# A helical minibinder on the surface of CheY

The surface covered by the binder was an exposed helix and the loops beside it on the chemotaxis protein CheY from Desulfovibrionales. A methionine and two phenylalanines formed a hydrophobic patch there, bordered by polar and charged groups. The binder was a helical miniprotein of 89 residues.

Target sequence: MPMLIVADDSMFQRFQSAKTAKEAGFEVIEAKDGAECLRLLREHHPDVLLLDLNMPDPGGVAVLEALAAEAADVRVCVVTADIQETTKARCLELGARAFLNKPVDHDVLRRMLADLLAECGC

Starting binder sequence: SREEIEAELARFSLDELYDVFEEFVEVLLAAPGISPRRRRRYEEEYREIRRLYEEVRSKPEDEREELLEEMREKIAVFIATAEEEQRQQ

In silico complex, binder last:
């Protein structure tokens, strides 16, 4: 079963994203902040990471930077309220595979997760 | 964050809004170590919003809009308050 971490400091957003990911066929692990996210990434080596940028330090960009520096094999989808082009460009430069704006359309998220899973050859 | 929650809730139909709220409340009530006082408050809010849901549902569709907006706002406030409490623990 493919594994996904959802990293978001909003309990409601994590709940919503976790529900969608489970419906898409993932085993889901939740991280409430960036530090927990980094620890779980090392422990579990998930196939996909749903990553909020607006988390307490280390925030989502710092997590993405760490993954890029390690050439980690996880597929990262960034989910954020920040609609600035510079933020999106930065995330894509760091290797993010997808970028979704909040509020999340969960039909779009479900389809994106299916596409990411197909790219993994799972 | 309250504005983010309201924006997300605006995407739901009446029944979807209530279903999401009910599922979220169940997550809160199942939290390890929830205090009896906090449990009672969540249960009271749940009952209040359930009454509001039934009231909206009882109206003709063209008479629902103001009450549905009130329901959405109350749910958004509830969620935002619960999140703030969780962050402070």
């Amino acid at each position: 079963m493919p594994m996904l971490i959802v990293a978001d400091d909003s309990m409601f957003q994590r709940f919503q994203s976790a529900k969608t990911a489970k419906e898409a066929g993932f085993e889901v692990i939740e991280a409430k902040d960036g530090a927990e996210c980094l620890r779980l990434l090392r422990e579990h080596h998930p196939d996909v990471l749903l990553l909020d940028l607006n988390m307490p330090d280390p925030g989502g960009v710092a997590v993405l930077e760490a993954l890029a520096a390690e050439a980690a094999d996880v597929r990262v989808c960034v989910v954020t309220a920040d609609i600035q082009e510079t933020t999106k460009a930065r995330c894509l430069e760091l290797g993010a595979r997808a970028f979704l704006n909040k509020p999340v359309d969960h039909d779009v998220l479900r389809r994106m997760l299916a596409d990411l899973l197909a790219e993994c050859g799972c | 964050s309250r504005e983010e929650i309201e924006a997300e809730l605006a995407r739901f139909s009446l029944d979807e809004l209530y279903d999401v709220f009910e599922e979220f409340v169940e997550v809160l009530l199942a939290a390890p170590g929830i205090s009896p006082r906090r449990r009672r408050r969540y249960e009271e809010e749940y009952r209040e919003i359930r009454r509001l849901y039934e009231e909206v549902r009882s109206k003709p569709e063209d008479e629902r809009e103001e009450l549905l907006e009130e329901m959405r706002e109350k749910i958004a406030v509830f969620i935002a308050t619960a999140e703030e409490e969780q962050r402070q623990q």

All structures and binding outcomes described here were computed, and none was measured in an experiment.

In the starting complex, helices 2 and 4 of the binder lay over the patch, made of target M11, F12 and F15. Binder helix 1 and the loop after it reached toward target P103, D105 and H106. Each trial was made from the best design so far and compared with it.

## The hydrophobic patch and its polar edge

Trial 1 made I79→L + E83→Q in binder helix 4. I79 had rested against target F12, while E83 had hydrogen-bonded to target S10 and the backbone of target F12. The pair was predicted to weaken binding, and no reliable bound arrangement emerged. A carboxylate suits the exposed backbone NH groups at the start of a helix, so the neutral amide may have been a poorer partner, although the leucine could also have contributed.

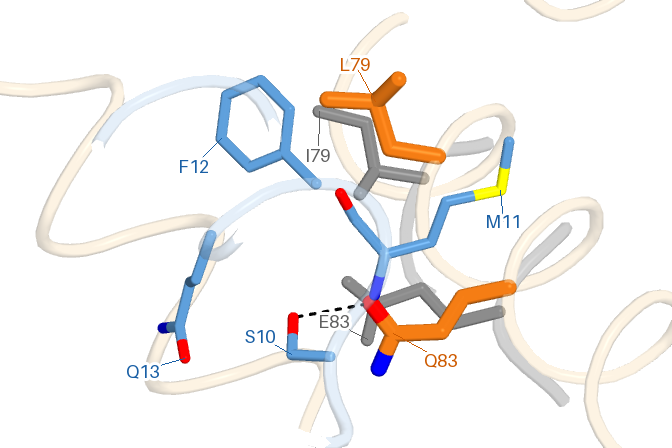
Binder mutations I79→L + E83→Q beside target S10, M11, F12 and Q13, with old side chains in gray, new ones in orange and target residues in blue. These views use one predicted model apiece and draw its polar contacts as dashes; the text counts only contacts that most of the models share.

Trial 2 combined F12→D + E83→M. The binder's own F12, a loop residue, had only grazed target Q16, and E83 had held its hydrogen bonds at the start of the target helix. By the model, this variant was far less likely to bind, and its position on the target was uncertain. Methionine could not replace the carboxylate's bonds, a plausible cost that was not separated from that of the loop mutation.

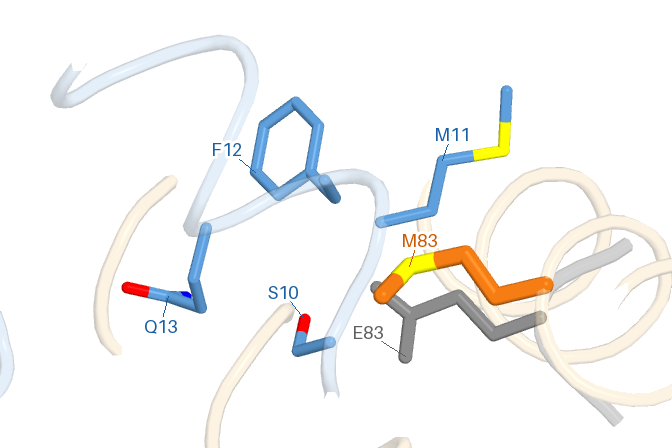
Binder E83→M, overlaid on the earlier pose, near target S10, M11, F12 and Q13.

Trial 3 altered binder helix 2 with E23→R + F24→M. Binder E23 had lain against target F15 and formed a salt bridge with target K19, and F24 had touched all three residues of the patch. The result was computed to be strongly unfavorable, with no dependable placement of the binder. Arginine may have been repelled by the lysine, and a flexible methionine may have covered the patch less well than a ring.

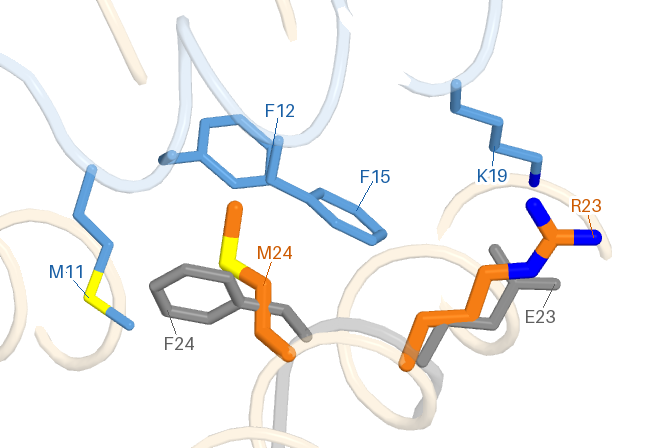
Binder E23→R + F24→M, overlaid on the earlier pose, with target M11, F12, F15 and K19.

Trial 4, E23→A + E83→K, replaced the binder glutamates that had bonded to target K19 and S10, respectively. The variant was a much poorer predicted binder and could not be placed with confidence. It probably suffered from losing a salt bridge, from bringing a positive charge to backbone NH groups, or from both.

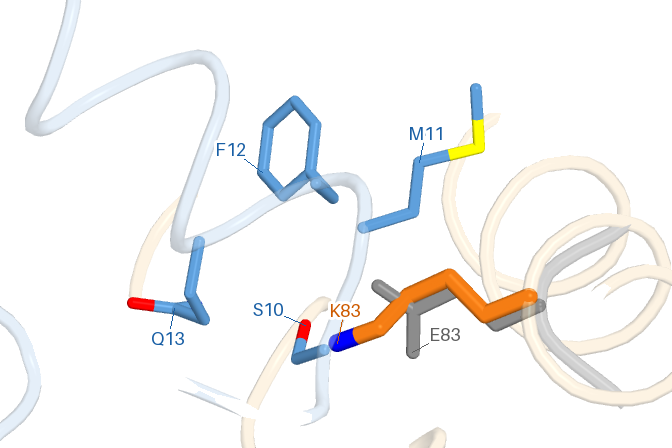
Binder E83→K, overlaid on the earlier pose, beside target S10, M11, F12 and Q13.

## The rim beside binder helix 1

Trial 5 made the single mutation E8→S. Binder E8 had hydrogen-bonded to target Q13, Q16 and H106 and leaned on target P103. The mutation was predicted to strengthen binding and was carried forward. Serine kept only a hydrogen bond to target Q16, so the contacts did not explain the gain. One possibility was that confining a long, charged side chain had cost more than its bonds returned.

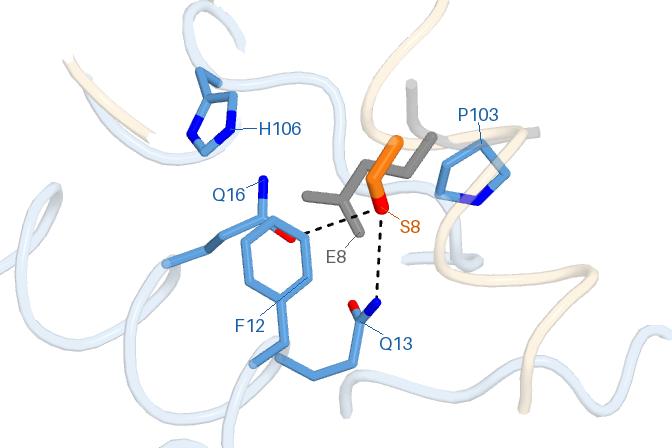
Binder E8→S among target F12, Q13, Q16, P103 and H106.

Trial 6 paired E4→A + V20→L. Binder E4 had brushed target Q13, A81 and K102, and V20 had touched target F12. Predicted binding was essentially unchanged, and the variant was set aside. L20 reached target F15 as well as F12, but A4 made no lasting contact and binder S8 lost its bond to target Q16. Small gains and losses may have cancelled.

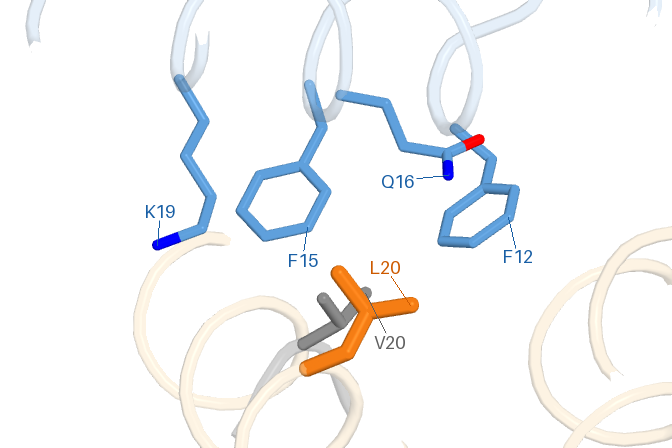
Binder V20→L facing target F12, F15, Q16 and K19.

Trial 7 made R11→S + V20→L. Binder R11 had formed a salt bridge with target D105 and a hydrogen bond to the backbone of target P103, while V20 had sat on target F12. The combination was computed to be favorable and became the best design so far.

S11 bonded to the backbone of target H106, and L20 spread across target F12, F15 and K19. Binder D19 gained a salt bridge to target K19, though it also neared the like charge of target E23, and binder S8 and L9 lost contacts. Since V20→L had appeared in a neutral pair before, the serine was the likelier source of the gain, but neither mutation was tested alone.

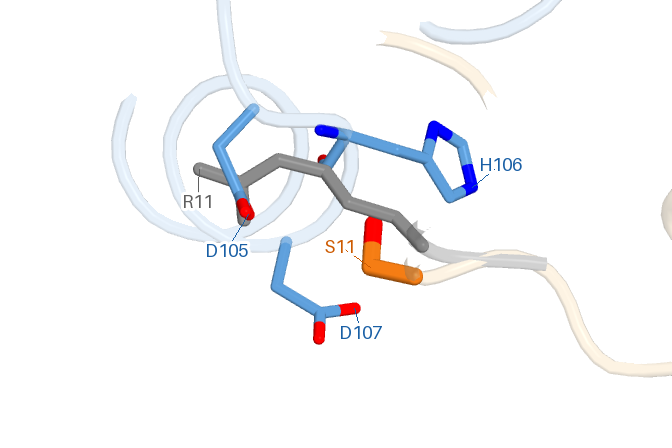
Binder R11→S near target D105, H106 and D107, with the old binder overlaid on the new pose.

## The aromatic face and its charged neighbors

Trial 8 introduced F24→L + E83→R. Binder F24 had spanned the patch, and E83 had touched target F12 while bonding to target S10 and the backbone of M11 and F12. Binding was predicted to weaken greatly, and no trustworthy pose was found. Leucine offered less surface than phenylalanine, and arginine could not accept the same hydrogen bonds, so either might have been responsible.

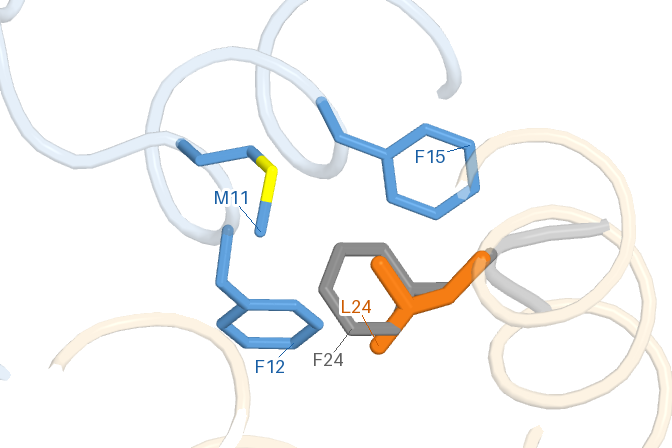
Binder F24→L, overlaid on the earlier pose, against target M11, F12 and F15.

Trial 9 made E23→D + V27→R. Both binder residues had touched target F15, and E23 had also paired with target K19. By the model, the variant was more likely to bind, and both mutations were kept. D23 preserved the glutamate's contacts, while R27 stayed against target F15 and added a salt bridge to target E30, despite lying near target R14. Arginine plausibly suited this edge because its hydrocarbon stem could cover the ring while its tip reached an acid.

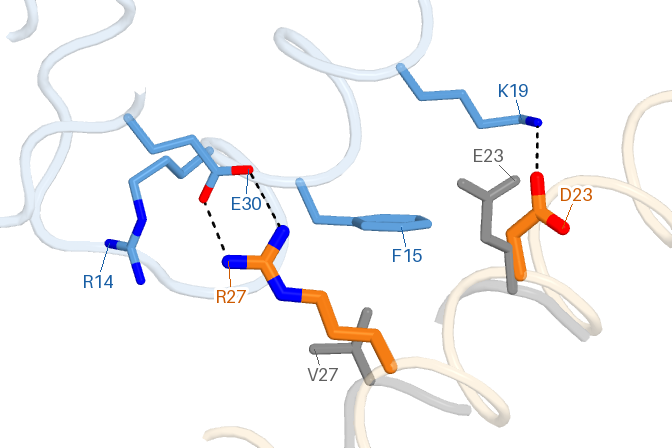
Binder E23→D + V27→R with target R14, F15, K19 and E30.

Trial 10 tested L9→A alone, at a binder position that had been in only glancing contact with target F12. It was computed to be strongly unfavorable. A9 had no persistent target contact, and binder F24 lost its contact with target F12, although binder S8 and S11 gained interactions along the rim. The leucine may have mattered mainly by supporting the binder's helices around the target ring.

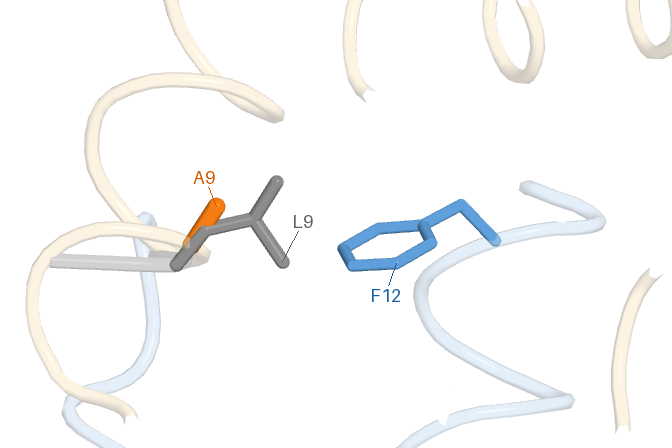
Binder L9→A beside target F12.

Trial 11 combined I5→V + L20→F. Both binder residues had touched target F12, and L20 had also met target F15 and K19. The variant was about as likely to bind, by the model, and was not adopted. V5 kept its contact and F20 added target Q16, but binder F24 lost target F12, and binder S11 switched its hydrogen bond from target H106 to D105. The larger ring seemed to redistribute the packing without improving it.

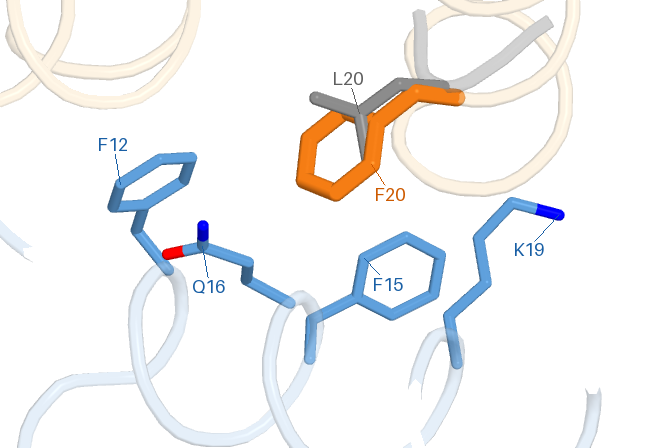
Binder L20→F against target F12, F15, Q16 and K19.

Trial 12 made I5→F + E16→L. Binder I5 had rested on target F12, and E16 had formed a salt bridge with target R110. This was a far poorer predicted binder. F5 still touched target F12, whereas L16 traded the salt bridge for contacts with target K19 and H106. Binder A7 and L20 lost their contacts with target P103 and F15, respectively. The missing charge pair or crowding by the new ring could have accounted for the decline.

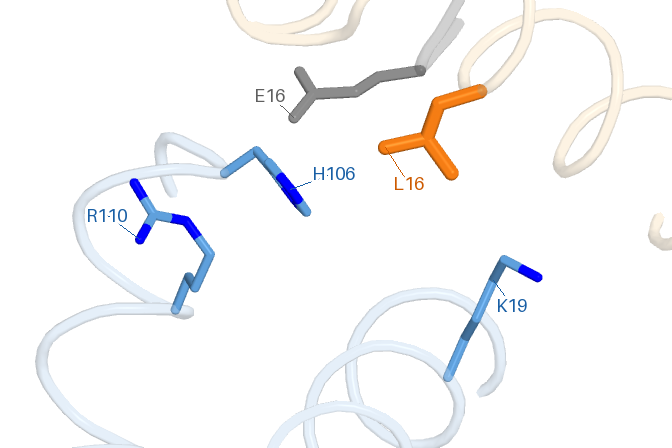
Binder E16→L near target K19, H106 and R110.

Trial 13 introduced F12→L + L20→Q. Binder F12 by then lay against target H106, and L20 covered target F12, F15 and K19. The mutations were predicted to weaken binding. The binder shifted, leaving L12 without a stable contact and Q20 touching only target Q16, and the salt bridges of binder E16 and D19 were lost. A polar amide was probably ill suited to the aromatic patch, though the loop mutation may have shared the blame.

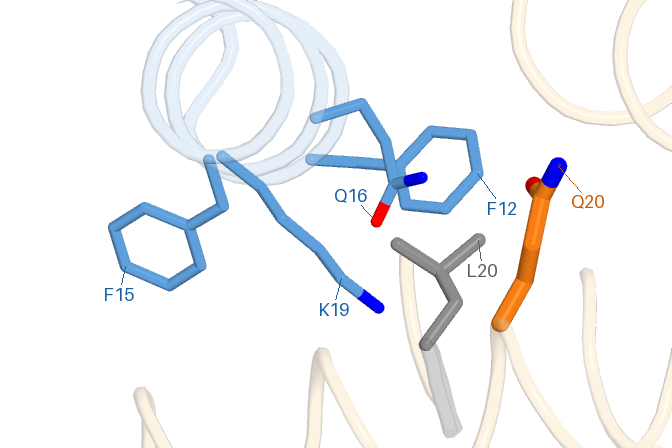
Binder L20→Q with target F12, F15, Q16 and K19.

Trial 14 paired F24→D + L28→Y. Binder F24 had covered the patch, and L28 had touched target M11. By the model, binding became much less likely, and the arrangement of the complex was uncertain. Burying a carboxylate against hydrophobic side chains was the most obvious liability, but the bulkier tyrosine was not tested separately.

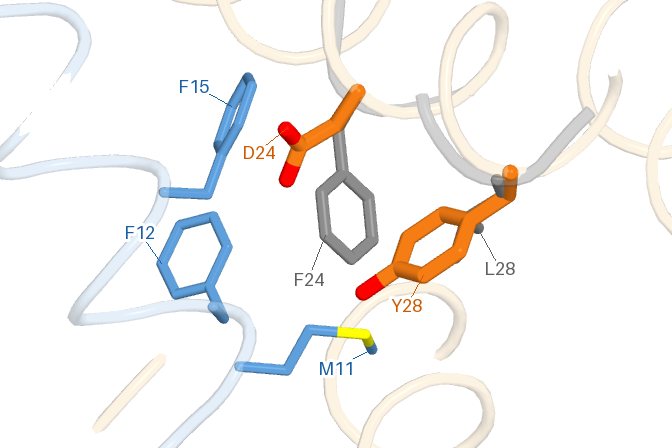
Binder F24→D + L28→Y, overlaid on the earlier pose, at target M11, F12 and F15.

## The flanks of the interface

Trial 15 made A7→T + S11→G. Binder A7 had touched target P103, and S11 had bonded to the backbone of target H106. The pair was computed to be unfavorable. T7 kept the proline contact, G11 had no regular partner, and binder R27 came close to the like charge of target K22. Loss of the serine's bond, perhaps with a looser loop, was a reasonable explanation.

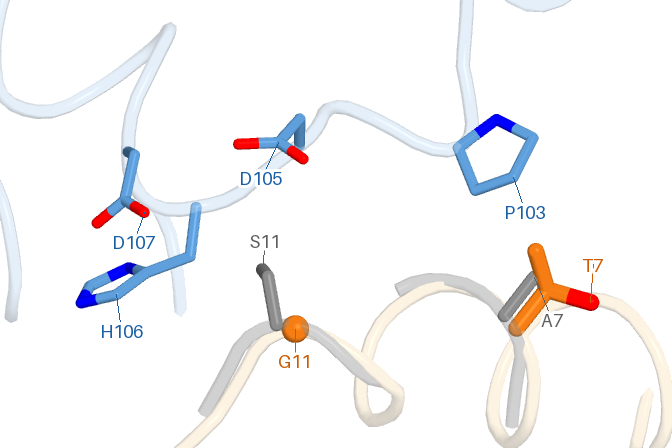
Binder A7→T + S11→G beside target P103, D105, H106 and D107.

Trial 16 combined E45→A + I79→A. Binder E45, in helix 3, had made no sustained contact with the target, while I79 had leaned on target F12. The variant was a better predicted binder and was retained. A79 still touched target F12, binder S8 bonded to target Q16 through both side chain and backbone, and binder S11 met target D105, while binder L28 lost target M11. The smaller residue at 79 may have let the binder settle more closely, although an indirect effect of A45 could not be excluded.

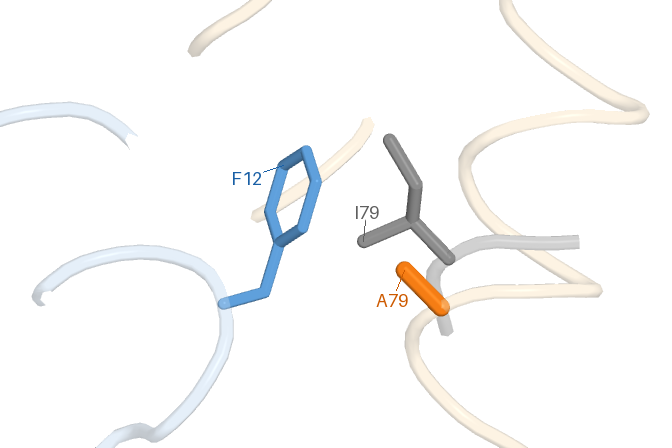
Binder I79→A next to target F12.

## The interface as a whole

The design from trial 16 was the best overall, carrying E8→S + R11→S + V20→L + E23→D + V27→R + E45→A + I79→A. It was a far better predicted binder than the starting design, and its interface was modelled with confidence.

Final binder sequence: SREEIEASLASFSLDELYDLFEDFVERLLAAPGISPRRRRRYEEAYREIRRLYEEVRSKPEDEREELLEEMREKIAVFAATAEEEQRQQ

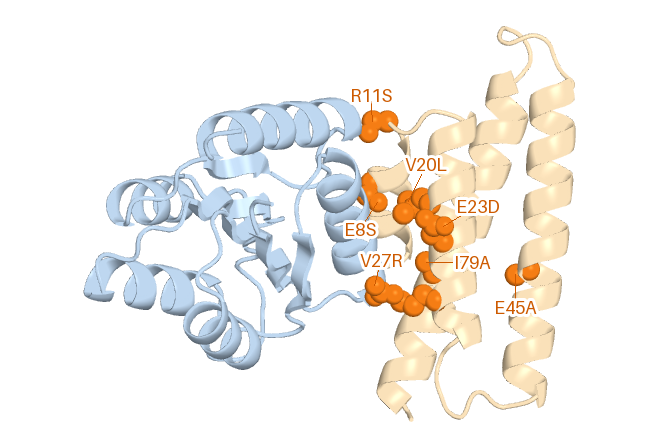
The whole final complex, with the target in pale blue, the binder in pale orange and side chains that differ from the start as orange spheres.

The predictions favored a hydrophobic cover for target M11, F12 and F15: phenylalanine at binder position 24, leucine at 9, and leucine or phenylalanine at 20, with alanine sufficient at 79. Around it they favored complementary charges, with binder acids at 19 and 23 facing target K19, an acid at 16 facing target R110, and arginine at 27 reaching target E30. At the polar edges they favored serines at binder positions 8 and 11, and glutamate at 83 to meet target S10 and the adjoining backbone.

They disfavored shortening binder L9 to alanine, along with variants that replaced F24 or E83, made position 20 polar, removed the serine at 11, or lost the acid at 16 or 23. Only E8→S and L9→A were tested alone, so the other preferences rested on paired mutations and modelled contacts.